A nanobody against a helix-turn-helix protein from Alphaproteobacteria

The binder covers the exposed face of one target helix, along with a neighboring loop and the start of a strand. This surface mixes small and hydrophobic side chains with polar and acidic ones. The target is a helix-turn-helix domain-containing protein from Alphaproteobacteria, possibly just one domain of it, and the binder is a 118-residue nanobody. All structures and binding outcomes here are computed predictions, and none comes from an assay.

Target sequence: MLTPEHIRAARALLGWGQSELAKAADLSVPTIKRVEASQDVIQATYATVIAIQTAFEAAGIQFTNAADGTIGVMLKKG

Starting nanobody: QVQLQESGGGLVQAGGSLRLSCAASGYSISRYAFGWYRQAPGKEREFVAAITLLGNTYYADSVKGRFTISRDNAKNTVYLQMNSLKPEDTAVYYCAAFSAARVSLRYWGQGTQVTVSS

Predicted starting complex, target first:
């Protein structure tokens, strides 16, 4: 499940601001700001979450979840 | 440009299983995320499941634990395995593709009917 922490970490790995993520996901910057400010995790629609994750994956980000609840964010560089 | 054709729908008794397929043609699916949506008569189309480029999955709460989305990029096909079917699952099921190049751009199939009898 994608969390605000995943999004911030993935942006940091790519060197992206919120505006770069918004452009890549074809979403508004206010939408990205709202999603990243959420403490109840995902109040966004499935379409918004999928758009964000697809944009990150297309840019080389891999999200992982270990069976013990450990989460991972990795960047595959060319 | 991507053309999607759903198949595998039909009539099944409650508690039964069906596997839906969504075959893509015209382009490789490796750069697309996919979703399954459904629409029952008189209701809005609702989200069922999605699978991202790298295979991460999302499910609506109403189908979690019963439905499994998967993809086979070599066969250019996305699947929805539906187990423990309920009459409430009766709907036309649509496959949707989401381009990684422009995520708002969506391609839809024509749908396949699933009918679950009690």
């Amino acid at each position: 499940m994608l969390t605000p922490e995943h999004i911030r970490a993935a942006r940091a790995l790519l060197g992206w601001g919120q505006s770069e993520l918004a452009k890549a996901a074809d979403l508004s910057v206010p939408t990205i700001k709202r999603v990243e400010a959420s403490q109840d995790v995902i109040q966004a629609t499935y379409a918004t979450v999928i758009a964000i994750q697809t944009a990150f994956e297309a840019a080389g980000i891999q999200f992982t979840n270990a069976a013990d609840g450990t989460i991972g964010v990795m960047l595959k560089k060319g | 440009q991507v053309q999607l054709q759903e198949s595998g729908g039909g009539l099944v008794q409650a508690g039964g299983s069906l596997r839906l397929s969504c075959a893509a043609s015209g382009y490789s699916i490796s750069r697309y995320a996919f979703g399954w949506y459904r629409q029952a008569p008189g209701k809005e189309r609702e989200f069922v499941a999605a699978i991202t480029l790298l295979g991460n999955t999302y499910y609506a709460d109403s189908v979690k634990g019963r439905f499994t989305i998967s993809r086979d990029n070599a066969k250019n096909t996305v699947y929805l395995q539906m187990n423990s079917l309920k009459p409430e699952d009766t709907a036309v099921y649509y496959c949707a593709a989401f381009s990684a190049a422009r995520v708002s751009l969506r391609y839809w199939g024509q749908g396949t009917q699933v009918t679950v009898s009690s």

Numbering runs sequentially along each chain and follows no antibody scheme. Residues belong to the binder unless labelled as the target's. Each trial mutates the best design so far, called the parent, and is compared with it.

At the start, CDR2 lies along the helix from target Y46 to target A58, with framework residue F47 against target Y46 and I50. R31 in CDR1 touches target A58, and CDR3 reaches target A51, T54 and D26.

Trial 1 combines T52I and L53I in CDR2 with R102K in CDR3, and the modelled interface deteriorates sharply. In the parent, T52 rests against target Q53 and hydrogen-bonds to target E57, L53 covers target T54 and A58, and R102 only grazes target D26. The variant cannot be placed reliably. Isoleucine has no hydroxyl to offer the glutamate, which is one possible cause among three changes.

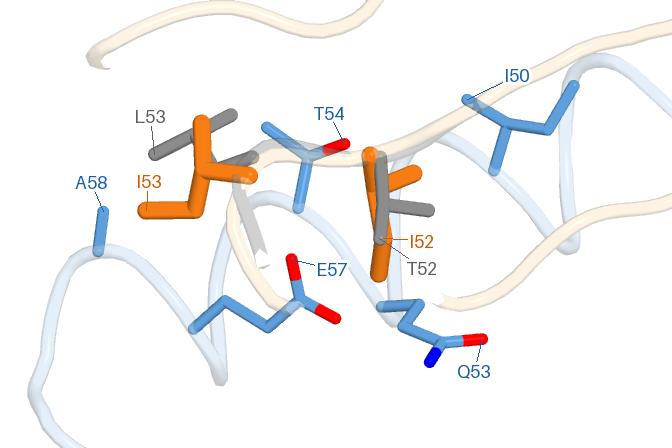
L53I and T52I overlaid on the parent's pose near target Q53, T54, E57 and A58, with old side chains gray, new ones orange and target residues blue. In every panel, a dashed line is a polar contact in that particular model; a bond that most other predictions lack is treated as absent in the text.

Trial 2, with T52V, L53S and Y58W, is computed to be unfavorable, and its binding mode is uncertain. Valine keeps threonine's shape without its hydroxyl, and serine offers little of leucine's hydrophobic surface. Tryptophan replaces a CDR2 tyrosine that lies against target V49 and Q53 and hydrogen-bonds to the latter. Any of these could contribute.

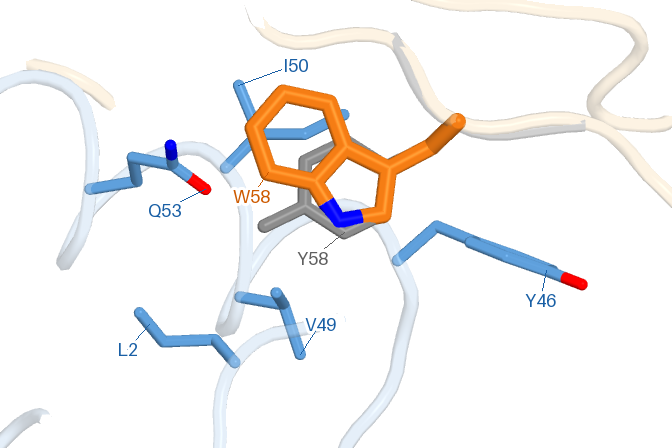
Y58W superimposed on the parent's pose, with target Y46, V49, I50 and Q53.

In trial 3, L53G, L54F and R106P together make predicted affinity fall steeply. Both parent leucines hydrogen-bond to target E57 through their backbones, and L54 also touches target E57 and Q62. R106, in CDR3, merely brushes target A47. No dependable pose emerges, perhaps because glycine loosens the CDR2 turn and leaves the helix uncovered, though the mutations cannot be separated.

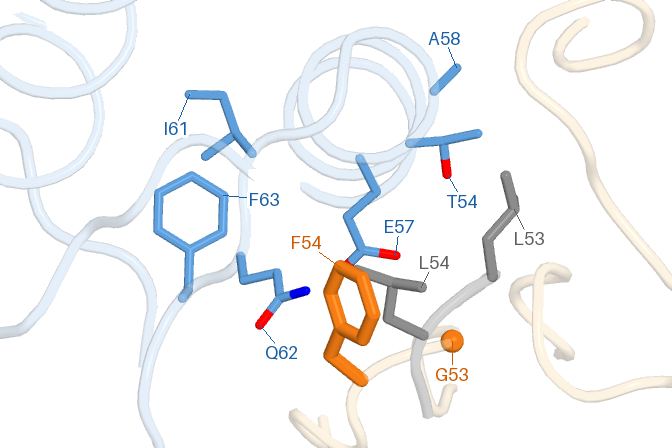
L54F and L53G beside target T54, E57, A58 and Q62.

Trial 4 makes L54V alone. The modelled interface deteriorates, and the binder's position becomes uncertain. Valine is shorter than leucine and branches next to the backbone, so it may fail to reach target Q62 or may strain the turn that bonds to target E57.

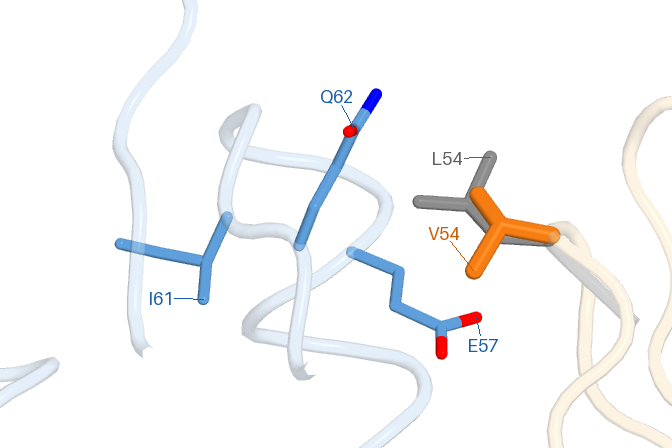
L54V with target E57, I61 and Q62.

Trial 5 brings together L53W, Y58F and R106M, a set computed to be strongly unfavorable. The model finds no convincing placement. Tryptophan adds bulk where leucine meets target T54 and A58, phenylalanine lacks the hydroxyl that tyrosine can offer target Q53, and methionine removes a peripheral charge. Their separate effects are unknown.

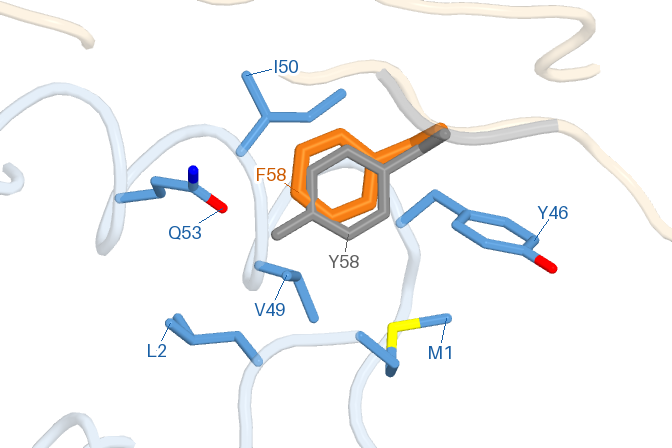
Y58F among target Y46, V49, I50 and Q53.

With Y58K in trial 6, predicted affinity falls a long way. A broad ring against target V49 and Q53 gives way to a flexible, charged chain, and the complex is no longer well defined. Lysine is probably a poor cover for this partly hydrophobic patch.

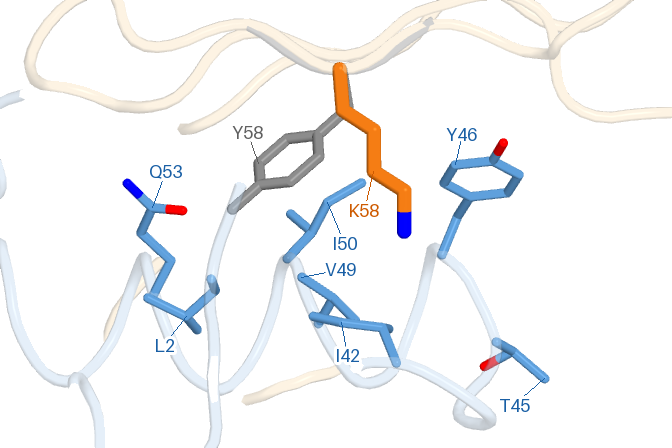
Y58K laid onto the parent's pose, near target Y46, V49, I50 and Q53.

Trial 7 tests R31M, T52A and L53R, and the modelled interface deteriorates badly. The mutations alter both residues that touch target A58 and remove the T52 hydroxyl beside target E57. Arginine at position 53 might seem a partner for that glutamate, but no reliable pose supports such a pairing.

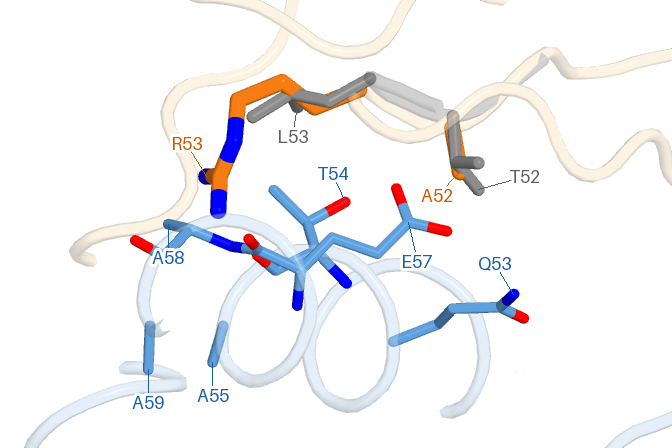
L53R and T52A overlaid on the parent's pose, with target Q53, T54, E57 and A58.

Trial 8 makes N56S in CDR2, and predicted affinity rises. The asparagine leans on target Q53 and hydrogen-bonds to target E57, whereas the serine hydrogen-bonds to target Q53. The smaller side chain may fit more easily here, and target E57 still has partners at positions 52 to 54. This variant becomes the parent.

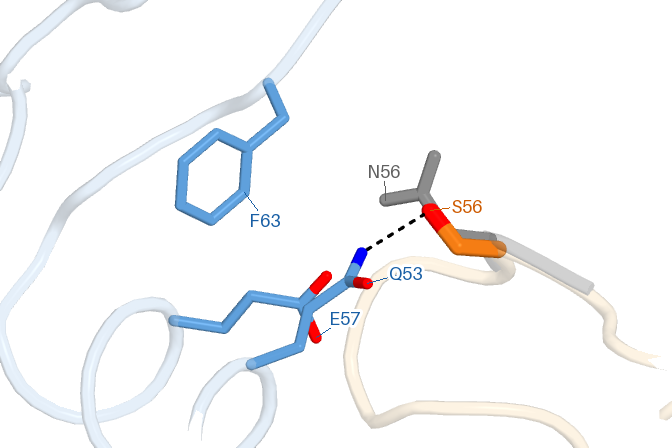
N56S beside target Q53, E57 and F63.

Trial 9 introduces A101R in CDR3 and leaves predicted affinity about level. Neither side chain makes lasting contact with the target, so the added charge appears to go unused. The mutation is not kept.

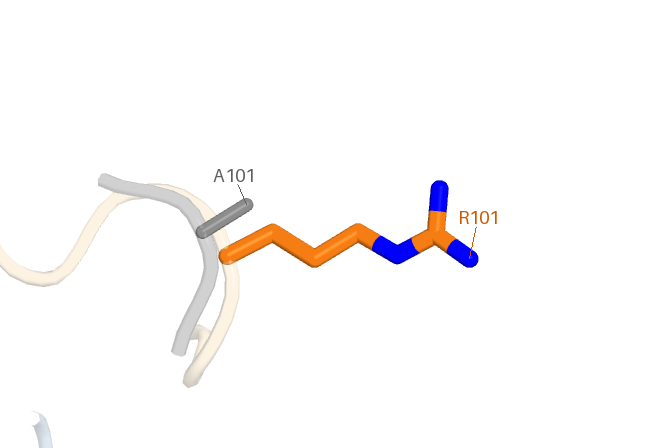
A101R, with no target residue near enough to be drawn.

Y58R, in trial 10, is computed to be highly unfavorable. As with lysine, the binder has no settled position once the ring against target V49 and Q53 is gone. Arginine's flat, hydrogen-bonding tip seems unable to stand in for tyrosine.

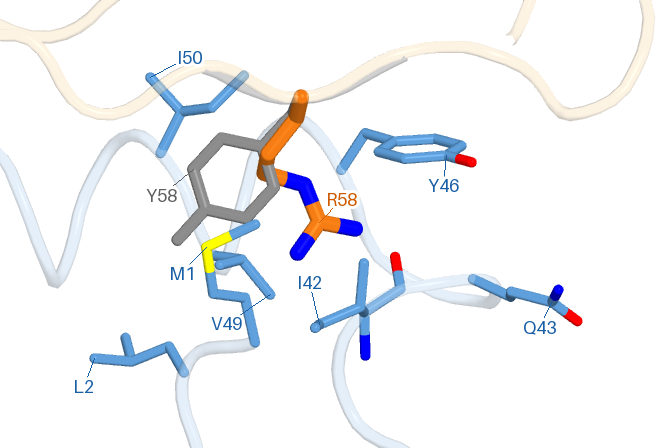
Y58R superimposed on the parent's pose, near target Y46, V49 and I50.

Trial 11 makes L105F in CDR3, and the modelled interface is essentially unchanged. Neither leucine nor phenylalanine steadily engages the target, so the ring apparently has nothing to cover. The parent stays the same.

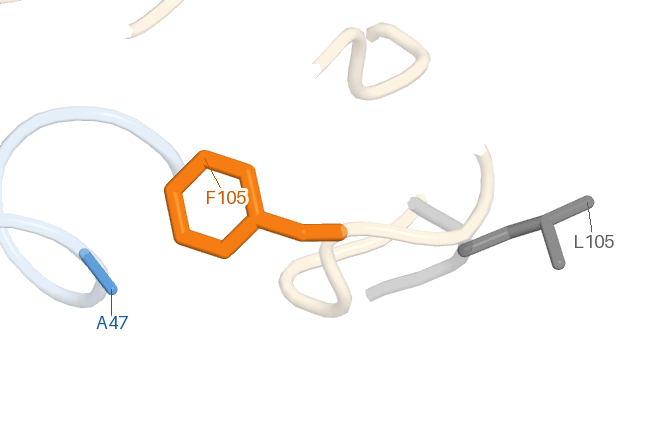
L105F near target A47, with the parent laid onto the variant's pose.

Trial 12 changes CDR2 with T52V, L54M and S56V, and predicted affinity falls heavily. The valines remove the hydroxyls facing target E57 and Q53, while methionine makes position 54 more flexible. The pose is unreliable. Burying polar target groups without partners is a plausible cost, though no mutation is isolated.

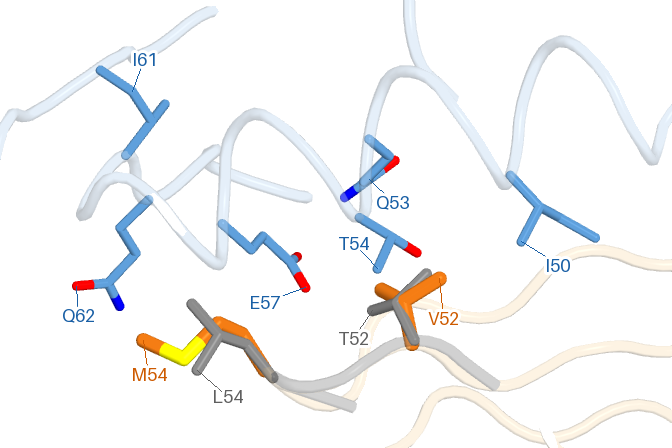
T52V and L54M with target Q53, E57 and Q62.

For A50T, L54Y and S104R in trial 13, the modelled interface deteriorates greatly. In the parent, A50 in CDR2 sits against target I50, L54 meets target E57, and S104 in CDR3 hydrogen-bonds to target D26. All three replacements are larger, so crowding may explain why the variant cannot be docked with confidence.

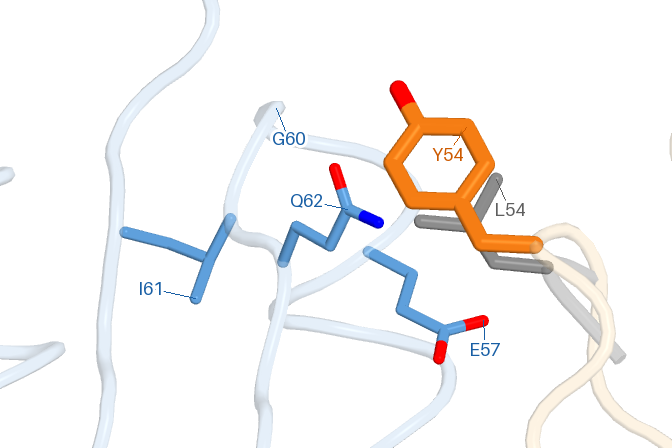
L54Y near target E57, I61 and Q62.

Trial 14 tries Y58G, which is computed to be very unfavorable. Glycine only skims target Y46, and the tyrosine's contacts with target V49 and Q53 disappear, including the hydrogen bond. F47 also loses its contact with target I50, suggesting that the ring helps seat the neighboring framework.

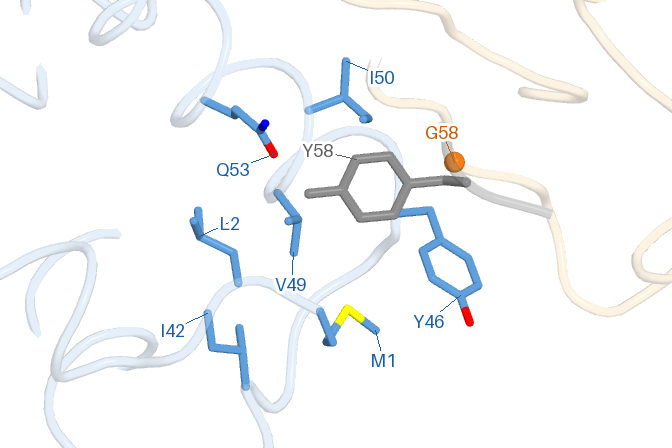
Y58G with target Y46, V49, I50 and Q53.

In trial 15, T52S, A100R and S104L make predicted affinity fall. The binder adopts a different pose, in which S52 has no steady contact despite keeping a hydroxyl. Position 100, in CDR3, moves from the fringe of target T54 and A58 to target Y46. L104 gives up the serine's bond to target D26 and lies against target M1, L2, Q53 and F63. These new contacts come with a rearranged complex and apparently do not repay what is lost.

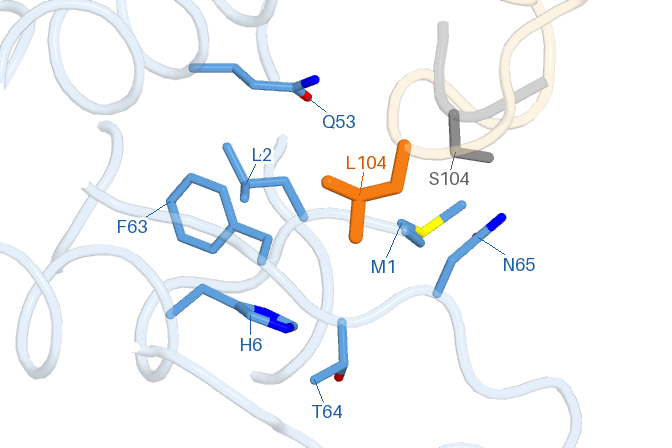
S104L near target M1, L2, Q53 and F63, with the parent laid onto the variant's pose.

Trial 16 makes T52K, and the modelled interface deteriorates severely, with no trustworthy pose. Lysine could in principle pair with target E57, but it is much longer than the threonine tucked against target Q53. Fit probably matters more here than complementary charge.

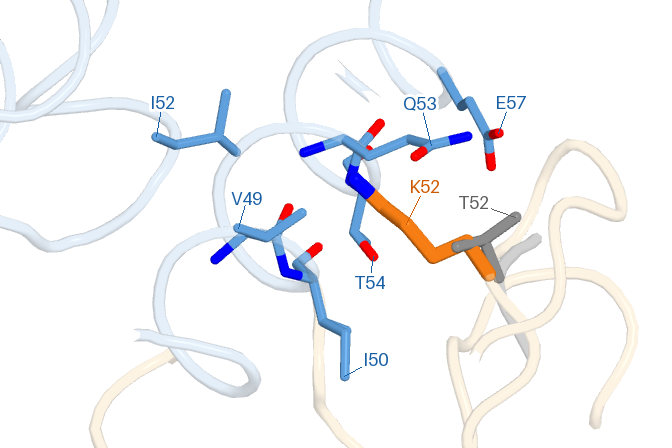
T52K overlaid on the parent's pose, with target I50, Q53, T54 and E57.

Trial 17 substitutes Y58Q, and predicted affinity falls. Glutamine touches target Y46 and V49 but loses target Q53. F47 also parts from target I50, and the backbone of Y59 loses its hydrogen bond to target Y46. The setback is smaller than with glycine, lysine or arginine, perhaps because a neutral chain of medium length fills part of the ring's space.

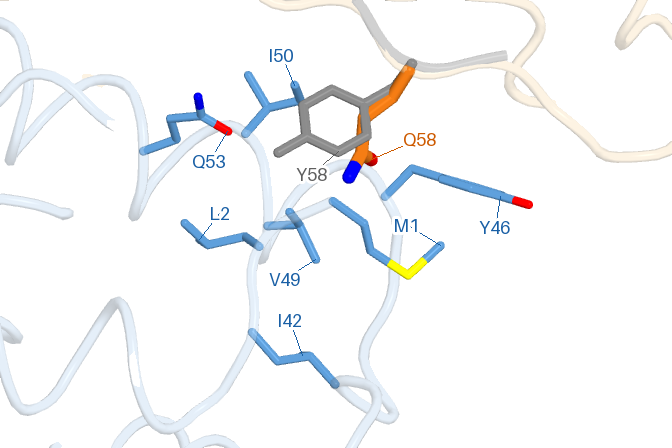
Y58Q among target Y46, V49, I50 and Q53.

Trial 18 changes CDR3 with F98A, V103P and L105F, and the modelled interface improves greatly. P103 keeps the valine's contacts with target A51 and T54 and adds target A24 and A25. F105 now rests on target I50, while position 98 has no steady contact before or after. R106 gains a salt bridge to target D26, and S104 lies less closely against that aspartate but keeps its hydrogen bond. Since L105F alone made no clear difference, the other mutations may reshape the loop and bring the ring into reach, with proline perhaps stiffening it. All three are carried forward.

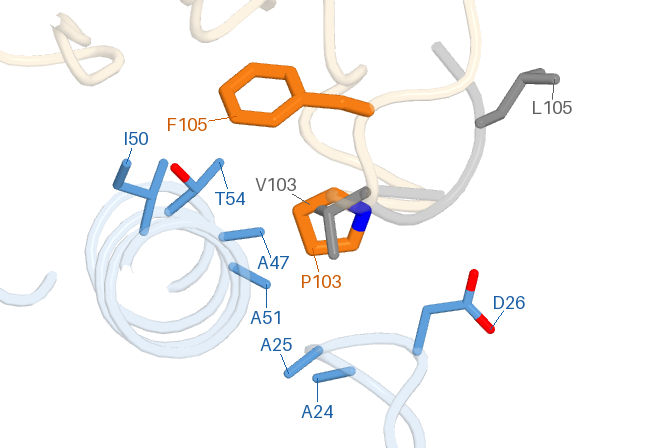
V103P and L105F with target A24, A25, D26, I50, A51 and T54.

Trial 19 applies A33L, Y58Q and P103V, and predicted affinity falls sharply. In this parent, A33 in CDR1 touches target T54, Y58 spans target M1, Y46, V49, I50 and Q53, and P103 links the two alanine-bearing surfaces. The variant has no reliable placement. Y58Q is already unfavorable alone in an earlier parent, so this result cannot show how much the proline matters.

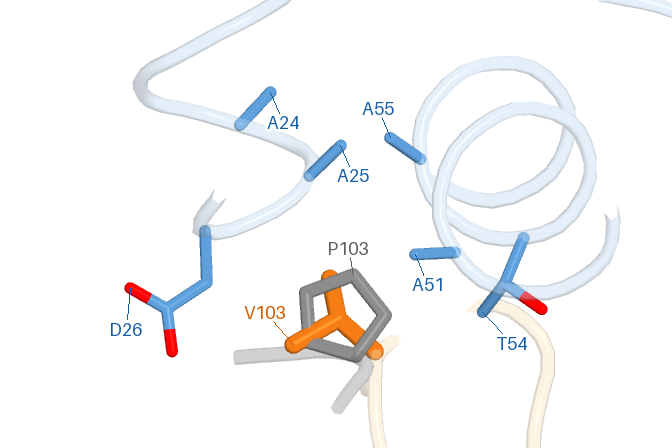
P103V near target A24, A25, A51 and T54.

The best design overall comes from trial 18 and carries N56S, F98A, V103P and L105F. Its interface is modelled with confidence, and its predicted affinity is far above that of the start.

Final nanobody: QVQLQESGGGLVQAGGSLRLSCAASGYSISRYAFGWYRQAPGKEREFVAAITLLGSTYYADSVKGRFTISRDNAKNTVYLQMNSLKPEDTAVYYCAAASAARPSFRYWGQGTQVTVSS

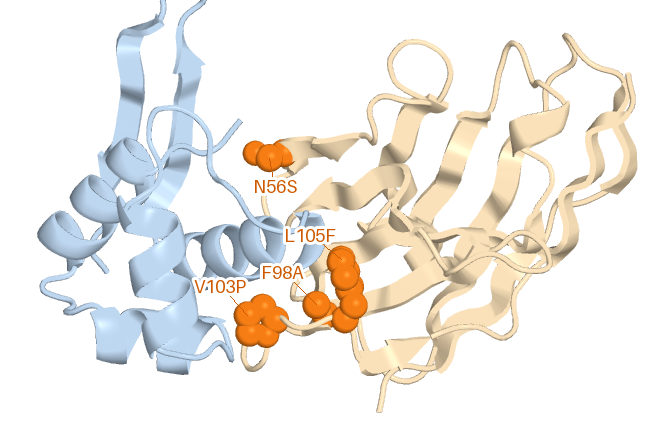
The final complex, with the target pale blue, the binder pale orange and side chains that differ from the start as orange spheres.

The predictions favor a binder that covers the hydrophobic end of this helix and supplies compact polar partners further along it. The best-supported preference is tyrosine at position 58, over target V49 and Q53, with F47, A50 and F105 gathered around target I50. Threonine at position 52 and serine at 56 suit target E57 and Q53. The leucines at 53 and 54 offer backbone hydrogen bonds to target E57, and L53 also covers target T54 and A58.

In CDR3, the favored combination is alanine at 98, proline at 103 and phenylalanine at 105, with S104 hydrogen-bonding to target D26 and both R102 and R106 forming salt bridges to it. That evidence applies to the loop as a whole. The predictions argue against replacing the Y58 ring with a charged, flexible or tiny residue, putting lysine at 52, or shortening L54 to valine. Added charge or bulk that does not reach the target brings no computed gain.